# Designing an antibody against an acidic loop and its neighbouring strands

How can one binder suit both charged and greasy surfaces? This site, on a DUF3237 family protein from Bacillales, sets an acidic loop beside strands bearing leucine, methionine and tryptophan. Carboxylates need water or polar partners, while hydrophobic side chains favour burial.

Target sequence: MPKLLYKISGRFVKIDEIGNIPGGERKNFHFMGDCEGEQLKGTLRGVDYALTKDGTVHIHIHELFTTDQGEKITIERNGHSLPSEDPDMILLEGTGRAGTGSSRLAWLNEVPIVWKAWINRKDVHFSAEVYHS

Starting antibody Fv: VH: QVQLVQSGAEVKKPGASVKVSCKASGYTSTIRFIHWVRQAPGQGLEWMGRILVISGEAKYAPRLQDRVTMTRDTSTSTVYMELSSLRSEDTAVYYCASFQVRRDYWGQGTTVTVSS VL: DVVMTQSPLSLPVTLGQPASISCKSSQSLLRSNGINYLNWFQQRPGQSPRRLIYQASNRDPGVPDRFSGSGSGTDFTLKISRVEAEDVGVYYCLQLAHFPRLFGQGTRLEIK

Modelled complex:
């Protein structure tokens, strides 16, 4: 069973509407969030370089997690939208990797992650859960 | 591939509460939402609400909102629907359902009878 | 609130003949992603409901091809090209485009 590393309570702060490009429709979603976890508590900010093709949103996130102790973790996540019977809900899942120079958190460099997220289209807020796979 | 099994029939008096369980088995990781739907004798289907399994967030039909609560227990793959302040018009068969892309899954139904 | 209206409410049909059931909504069920959030269900006597059609026109696996769904926006139709004895039951449309989700009143199909 995957172990929960942290939860994200986030919000979108800016959207770059790129439009149609080869491969789909591009939007860049800039976001910030608060993270809560046993060993990983702090804030994050990042950008989702989202590409929508054939009704599926393909997720590519680069984010910076700053712990309450000031440690910095780079995180790269990839994912996709899931079919949803609820047109107001976007359900996402994917994988990722973290990187840090912190000696206390060096174990993160060895850990593949999986994640799930959910967003109400009518809200600027999102929630996510990130797991040690 | 998925099976939904509900708790057994219940007889209640007006003013009481009922809590119906819906246990999922099989390939339960594909379940995103569980809906609750009821059917009074000789009547059509009434949508009661749904719960997003990953978060436990529920949304309820407005006319039931003050009396219905939906919860989940992820350790047992079970969702619950509790209806309070029961009235005779709450007598119905209560169904849980999952509407997935390739097919739907329904529980067998739970008969709740409210009589004085 | 969206109003869902099915017609007819009672549909006696001769075996082997076509049947058609209408479902109309007071608001469009077509969302900006191009999808109509309208499903069709069958409930045979004494059984739980079973989905036949999702997103207005997509047949679930295992559903006979004599069942078809069509329509968009506010007007939707379920058709049975040749009614069989096993098709007896009540048919419901369900909209999932708006909150709250709502079923139509049901159409009772019977063999005359």
């Amino acid at each position: 069973m995957p172990k929960l590393l942290y939860k994200i309570s986030g919000r979108f702060v800016k959207i770059d509407e790129i439009g149609n490009i080869p491969g789909g429709e591009r939007k860049n979603f800039h976001f910030m969030g608060d993270c809560e976890g046993e060993q990983l508590k702090g804030t994050l900010r990042g950008v989702d370089y989202a590409l929508t093709k054939d009704g599926t949103v393909h997720i590519h996130i680069h984010e910076l997690f700053t712990t309450d102790q000031g440690e910095k973790i780079t995180i790269e996540r990839n994912g996709h939208s899931l079919p949803s019977e609820d047109p107001d809900m976007i359900l996402l899942e994917g994988t990722g990797r973290a990187g840090t120079g912190s000696s206390r958190l060096a174990w993160l460099n060895e850990v593949p992650i999986v994640w799930k997220a959910w967003i109400n289209r009518k809200d600027v807020h999102f929630s996510a859960e990130v797991y040690h796979s | 591939q998925v099976q939904l099994v509900q708790s057994g029939a219940e007889v209640k008096k007006p003013g009481a509460s009922v809590k119906v369980s819906c246990k999922a088995s099989g390939y339960t990781s594909t379940i995103r939402f569980i809906h609750w739907v009821r059917q009074a004798p000789g009547q059509g289907l009434e949508w009661m609400g749904r719960i997003l399994v990953i978060s436990g967030e529920a949304k309820y039909a407005p006319r039931l909102q003050d009396r219905v609560t939906m919860t989940r227990d992820t350790s047992t793959s079970t969702v619950y629907m509790e209806l309070s302040s029961l009235r005779s018009e709450d007598t119905a068969v209560y169904y849980c359902a999952s509407f997935q892309v390739r097919r739907d899954y329904w529980g067998q139904g739970t008969t709740v009878t409210v009589s004085s | 609130d969206v109003v869902m209206t099915q017609s007819p409410l009672s549909l006696p049909v001769t075996l082997g003949q076509p049947a058609s059931i209408s479902c109309k909504s007071s608001q469009s069920l077509l969302r900006s992603n191009g999808i109509n959030y309208l499903n069709w269900f069958q409930q045979r006597p004494g059984q739980s409901p079973r989905r036949l059609i999702y997103q207005a026109s997509n047949r679930d696996p295992g559903v006979p091809d004599r069942f078809s769904g069509s329509g968009s926006g506010t007007d939707f139709t379920l058709k049975i090209s040749r009614v069989e004895a096993e098709d007896v039951g009540v048919y419901y449309c369900l909209q999932l485009a708006h909150f709250p989700r709502l079923f139509g009143q049901g159409t009772r199909l019977e063999i005359k």

All structures and binding outcomes here are computed predictions, not measurements. Numbering runs sequentially along each chain. Binder residues are marked VH or VL, and unmarked residues belong to the target. Each mutant is made from, and compared with, the best design so far.

## Mutant 1: VL R31V and VL R101Y

Q: VL R31 rests on P87 and forms a salt bridge with D88, while VL R101 pairs with D86. How do VL R31V and VL R101Y affect the predicted favourability of binding?

A: It falls steeply. The valine still meets P87 and the tyrosine hydrogen-bonds to D86, but both salt bridges disappear, as does the contact between VH F99 and E85. Lost charge pairing is a plausible cause, though this mutant cannot say which change matters.

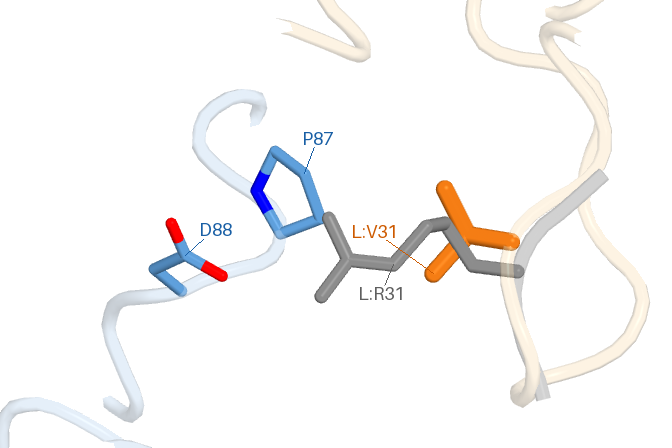
VL R31V near target P87 and D88, with the old side chain gray, the new one orange and target residues blue. These views use one predicted model apiece and draw its polar contacts as dashes; the description keeps to bonds found in a majority of the models.

## Mutant 2: VL L96R

Q: VL L96, in CDR-L3, only grazes E85 and P87. Could VL L96R weaken the interaction?

A: Yes, the model predicts weaker binding. The arginine lies against E85 and hydrogen-bonds to its backbone. Other hydrogen bonds appear, while VL R101 trades its D86 salt bridge for the E85 backbone. These contacts do not clearly explain the decline.

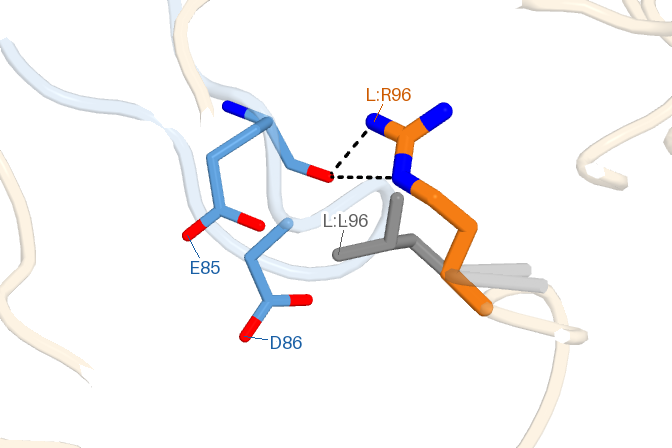
VL L96R beside target E85 and D86.

## Mutant 3: VH F99M and VL R101M

Q: VH F99 leans on E85, and VL R101 pairs with D86. Do VH F99M and VL R101M make a better predicted binder?

A: No, it is about the same. VH M99 just brushes E85, and VL M101 makes no lasting contact. Neither original side chain seems essential, perhaps partly because VH R50 also offers D86 a positive partner.

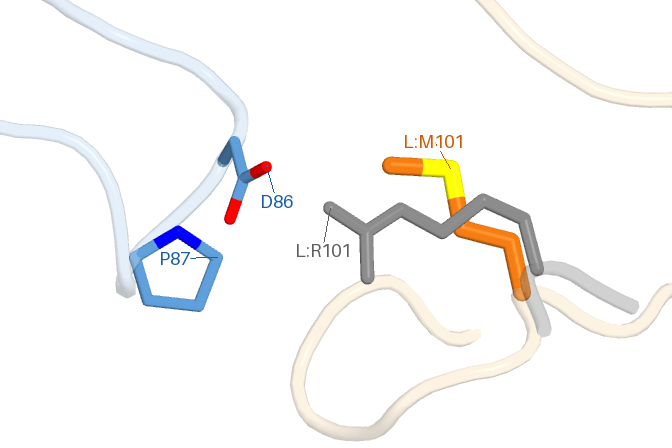
VL R101M with target D86 and P87.

## Mutant 4: VL R101Y

Q: Does VL R101Y alone, replacing the arginine that pairs with D86, enhance predicted affinity?

A: No, it is comparable. The tyrosine hardly reaches D86, so this salt bridge again looks dispensable. That points to VL R31V, alone or in combination, as the trouble in mutant 1.

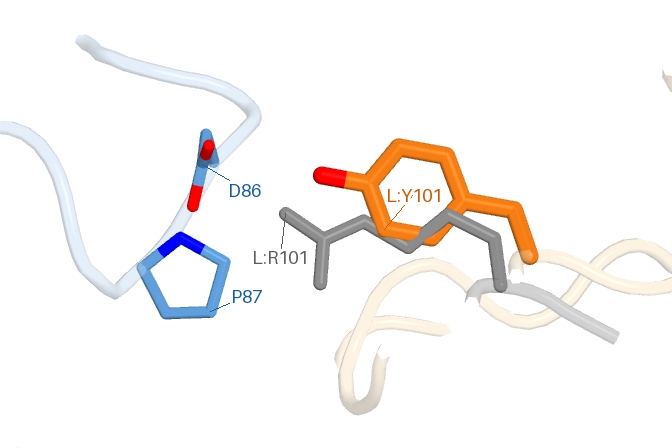
VL R101Y with target D86 and P87.

## Mutant 5: VH F33L and VH S55A

Q: VH F33 spans E85, D86, M89 and L91, and VH S55 sits against W118. Is there any predicted binding penalty from VH F33L with VH S55A?

A: Yes, a large one. The alanine still meets W118, but the leucine retains only E85. Losing a broad ring that links loop to strand is the likelier cause, although the changes are not separated.

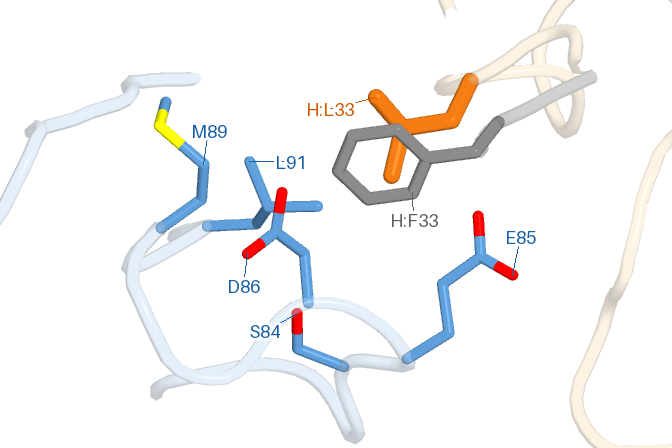
VH F33L among target S84, E85, D86, M89 and L91.

## Mutant 6: VL Y37I

Q: VL Y37, in CDR-L1, lies against P87. Plainly, is VL Y37I expected to help or harm binding?

A: It is expected to do great harm, and the model can no longer place the antibody with confidence. Aromatic rings stack well on proline, and a shorter, branched isoleucine probably cannot supply that flat face.

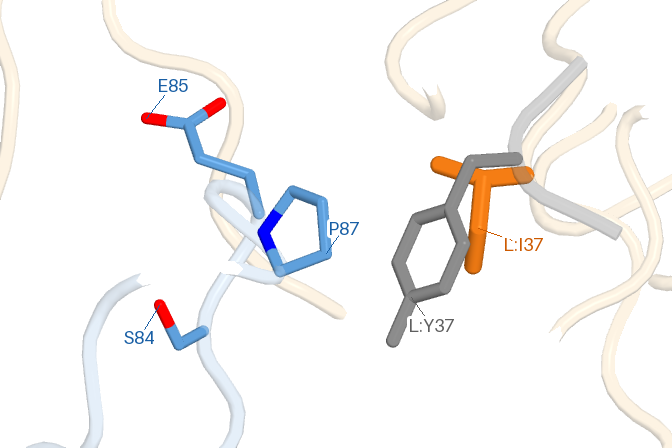
VL Y37I near target S84, E85 and P87.

## Mutant 7: VH F33L and VL Y37E

Q: VH F33 covers E85, D86, M89 and L91, while VL Y37 meets P87. What do VH F33L and VL Y37E do to the computed favourability of binding?

A: It drops sharply, and no reliable binding arrangement emerges. Both rings are gone, and a negative charge is introduced at a position that faces an acidic loop. Any of these could contribute.

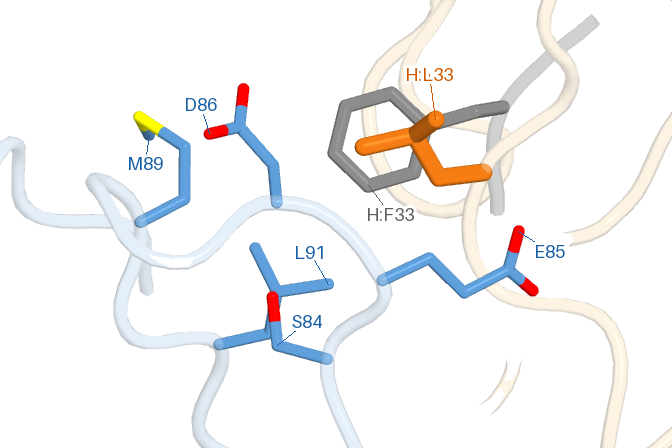
VH F33L with target S84, E85, D86, M89 and L91.

## Mutant 8: VH L52W

Q: VH L52, in CDR-H2, nestles against W118. Could VH L52W weaken the interaction?

A: Yes, it is predicted to weaken it greatly. The tryptophan reaches M89 as well as W118, but the antibody repositions. VH H35 loses its packing against E85, and VH I54 leaves W118. The larger ring probably does not fit without displacing its neighbours.

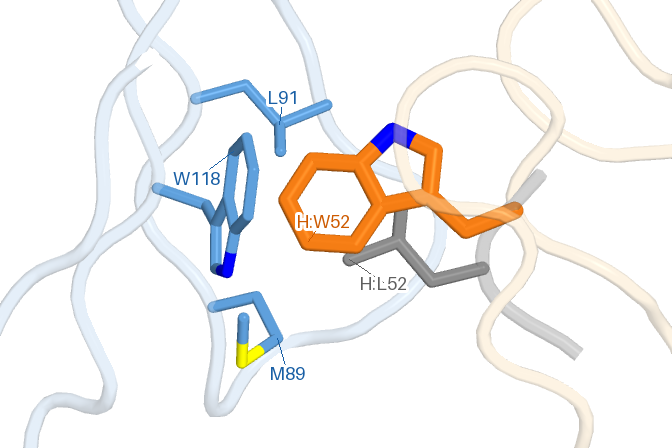
VH L52W beside target M89, L91 and W118.

## Mutant 9: VH Q100L

Q: VH Q100, in CDR-H3, has no consistent contact with the target. Does VH Q100L improve the binder in the model?

A: No, predicted binding is essentially unchanged. The leucine finds no partner either, so its hydrophobic surface presumably has nothing to bury against.

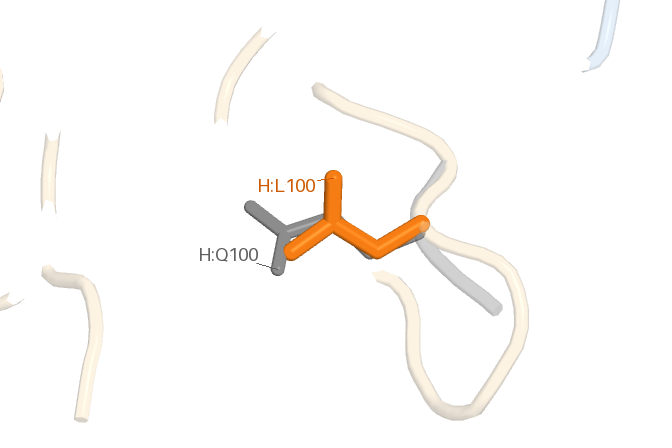
VH Q100L, with no target residue close enough to draw.

## Mutant 10: VH R32H and VH V101P

Q: VH R32 lies along L82 and L91, and VH V101 touches P83. Do VH R32H and VH V101P enhance predicted affinity?

A: Yes, and this becomes the best design so far. The histidine keeps L91 but releases L82, and the proline keeps P83. Removing a charge beside leucines may help, as may stiffening CDR-H3, but neither change can claim the credit alone.

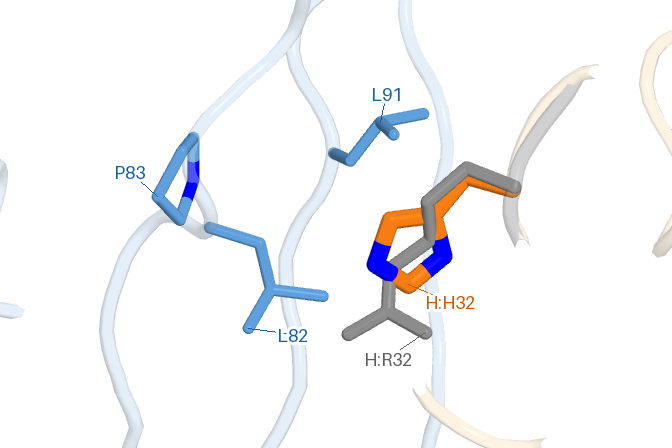
VH R32H near target L82, P83 and L91.

## Mutant 11: VH I31N

Q: VH I31, in CDR-H1, has no stable hold on the target. Does VH I31N carry any predicted binding penalty?

A: None; it brings a large predicted gain and is carried forward. The asparagine settles against L82 and L91 and hydrogen-bonds to the backbone of L92 and A117. VH H32 gives up L91, while VH L52 gains it and VH I54 reaches E129. An amide can both donate and accept hydrogen bonds, which likely lets it anchor to these strands as isoleucine cannot.

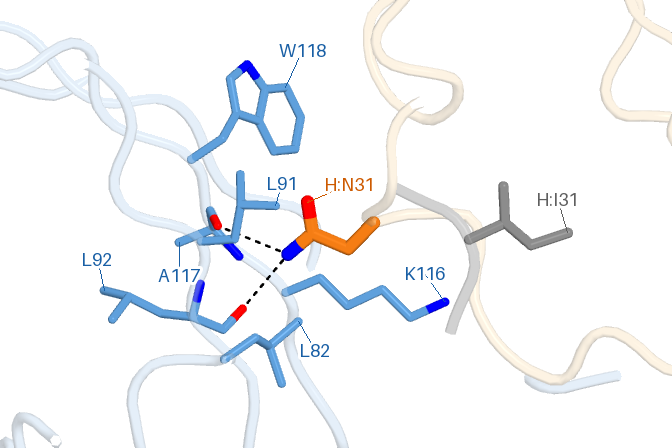
VH I31N with target L82, L91, L92, K116, A117 and W118, the old binder laid onto the new pose.

## Mutant 12: VL Y37Q

Q: VL Y37 now rests on both E85 and P87. Does VL Y37Q help or harm predicted binding?

A: It harms it severely. The glutamine merely skims S84, and VL R31 loses its D88 salt bridge. VH K59 pairs with D88 instead and VH F33 regains L91, apparently without compensating. Polar and aliphatic replacements alike fare poorly, suggesting that the ring matters.

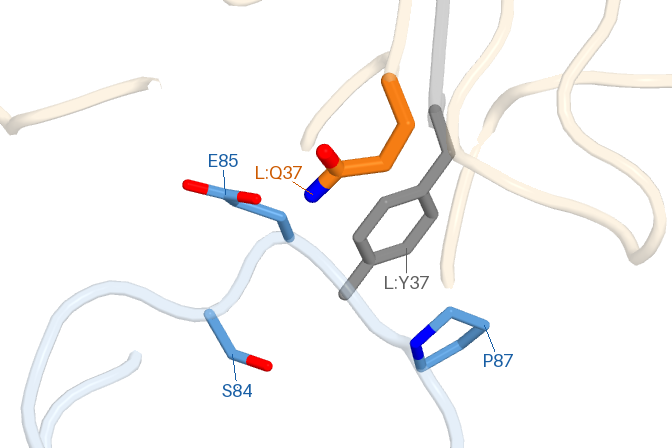
VL Y37Q near target S84, E85 and P87.

## Mutant 13: VH T30G

Q: VH T30 makes only glancing contact with K116. How does VH T30G affect the modelled favourability of binding?

A: It is practically unaffected. Glycine stays just as marginally in touch with K116, so the threonine side chain probably contributes little.

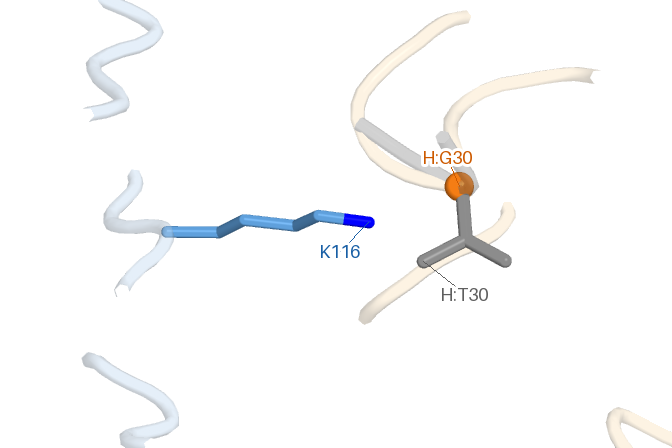
VH T30G beside target K116.

## Mutant 14: VH F33G and VL R31S

Q: VH F33 covers E85, D86 and M89, while VL R31 meets P87 and pairs with D88. Could VH F33G with VL R31S weaken the interaction?

A: Yes, the predicted loss is large. The glycine scarcely reaches E85, and the serine scarcely reaches P87. The antibody slips, bringing VH S29 to W118 and E129, while VH N31 loses L82, L91 and its hydrogen bond to L92. Stripping two supports from the loop seems to unsettle the strand contacts too.

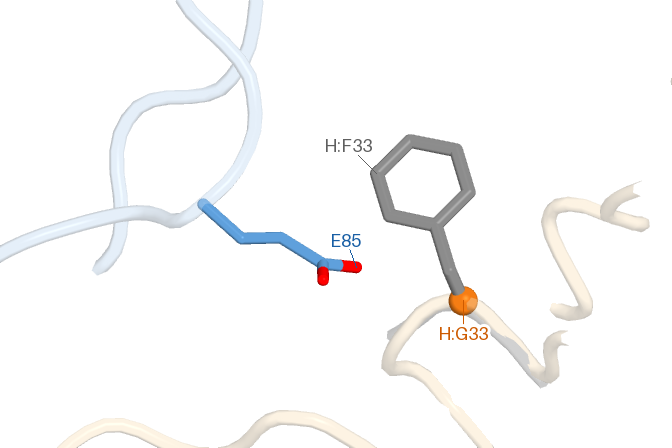
VH F33G near target E85, the old binder laid onto the new pose.

## Mutant 15: VH T28V and VH F99E

Q: VH T28 lightly touches K116, and VH F99 leans on E85. Do VH T28V and VH F99E make a better predicted binder?

A: No, a worse one. The valine has no regular partner, and the glutamate puts its negative charge against E85. VH F33 gains L91, but VH H35 and VL Y37 lose their packing against E85, and VL R101 parts from D86. Repulsion is the likely cause, though it is not tested alone.

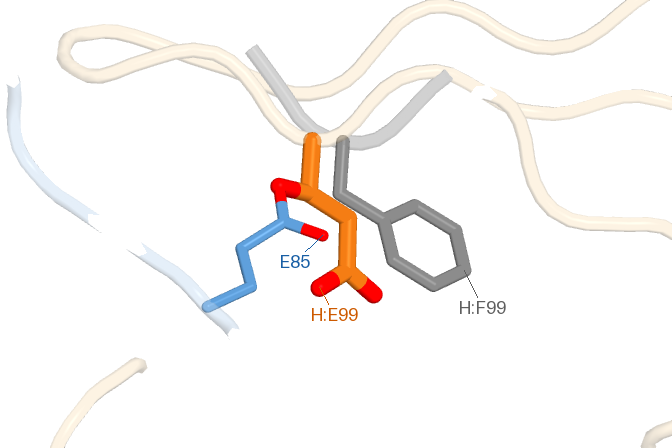
VH F99E beside target E85.

## Mutant 16: VH F99L and VH R102P

Q: VH F99 contacts E85, whereas VH R102 has no persistent target partner. Do VH F99L and VH R102P enhance predicted affinity?

A: Yes, and both are kept. The leucine only brushes E85, and the proline stays clear of the target. The gains lie nearby: the VH Q100 backbone hydrogen-bonds to E85, VH P101 meets S84, and VH F33 regains L91. Together, the changes may settle CDR-H3 into a better-fitting shape.

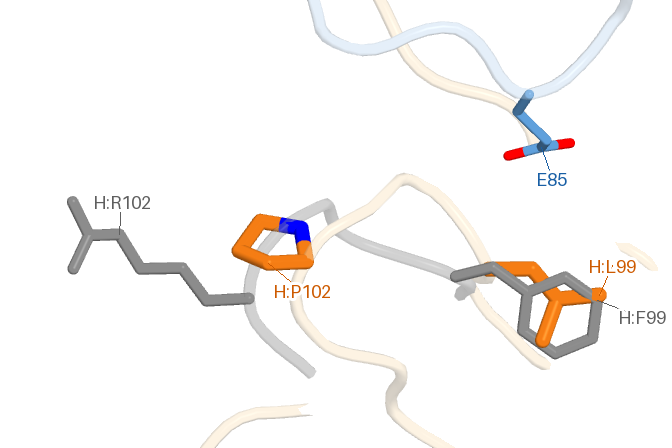
VH F99L and VH R102P with target E85.

## Mutant 17: VH S55I and VH Q100K

Q: VH S55 touches W118, and VH Q100 now lies against L82 while its backbone bonds to E85. Is any binding penalty predicted for VH S55I with VH Q100K?

A: Yes, a heavy one. The isoleucine still meets W118, but the lysine loses L82 and the backbone hydrogen bond, remaining only faintly in contact with E85. A disturbed CDR-H3 or extra bulk beside W118 could be responsible.

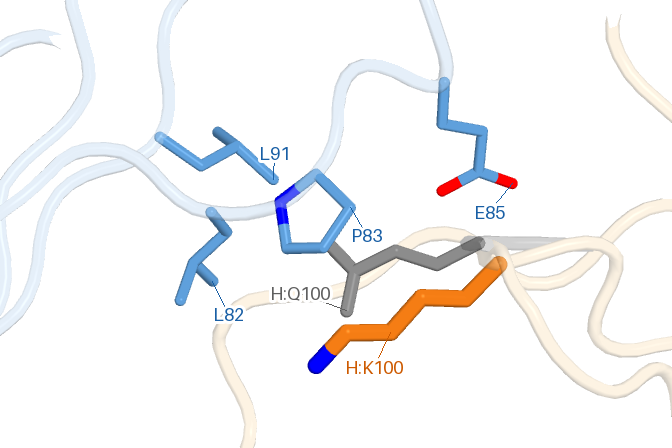
VH Q100K with target L82, P83, E85 and L91.

## What this target wants

Mutant 16 is the best design overall, with a confidently modelled interface and far better predicted binding than the start. It carries I31N, R32H, F99L, V101P and R102P, all in VH.

Final design: VH: QVQLVQSGAEVKKPGASVKVSCKASGYTSTNHFIHWVRQAPGQGLEWMGRILVISGEAKYAPRLQDRVTMTRDTSTSTVYMELSSLRSEDTAVYYCASLQPPRDYWGQGTTVTVSS VL: DVVMTQSPLSLPVTLGQPASISCKSSQSLLRSNGINYLNWFQQRPGQSPRRLIYQASNRDPGVPDRFSGSGSGTDFTLKISRVEAEDVGVYYCLQLAHFPRLFGQGTRLEIK

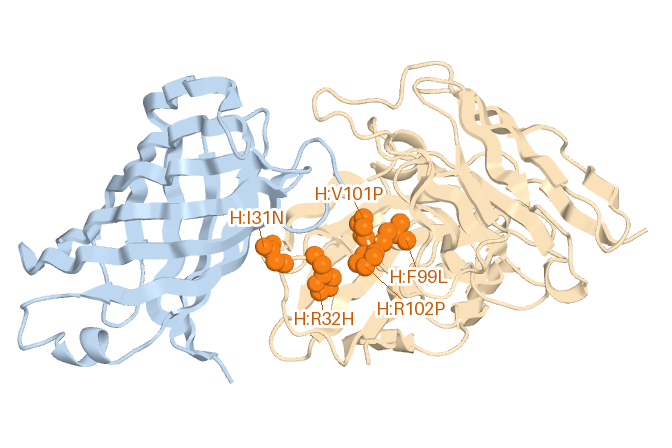
The final complex, with the target pale blue, the binder pale orange and side chains that differ from the start as orange spheres.

On the strands, the predictions favour a small amide at VH 31, bonding to the backbone of L92 and A117. Beside it, medium-sized hydrophobic side chains, VH L52 and VH I54, cover W118.

At the loop, they favour aromatic rings: VL Y37 against S84, E85 and P87, and probably VH F33, reaching from E85 and D86 to M89 and L91. VL R31 appears worth keeping for D88, whereas VL R101 is replaceable. VH H35 hydrogen-bonds to E85 and VH R50 pairs with D86, though neither is varied. A proline-containing CDR-H3 fits along P83 to E85.

The predictions argue against losing either ring, putting tryptophan at VH 52 or placing an acid beside E85. Nor does this acidic loop reward positive charge indiscriminately: both mutants that add it are predicted to bind worse.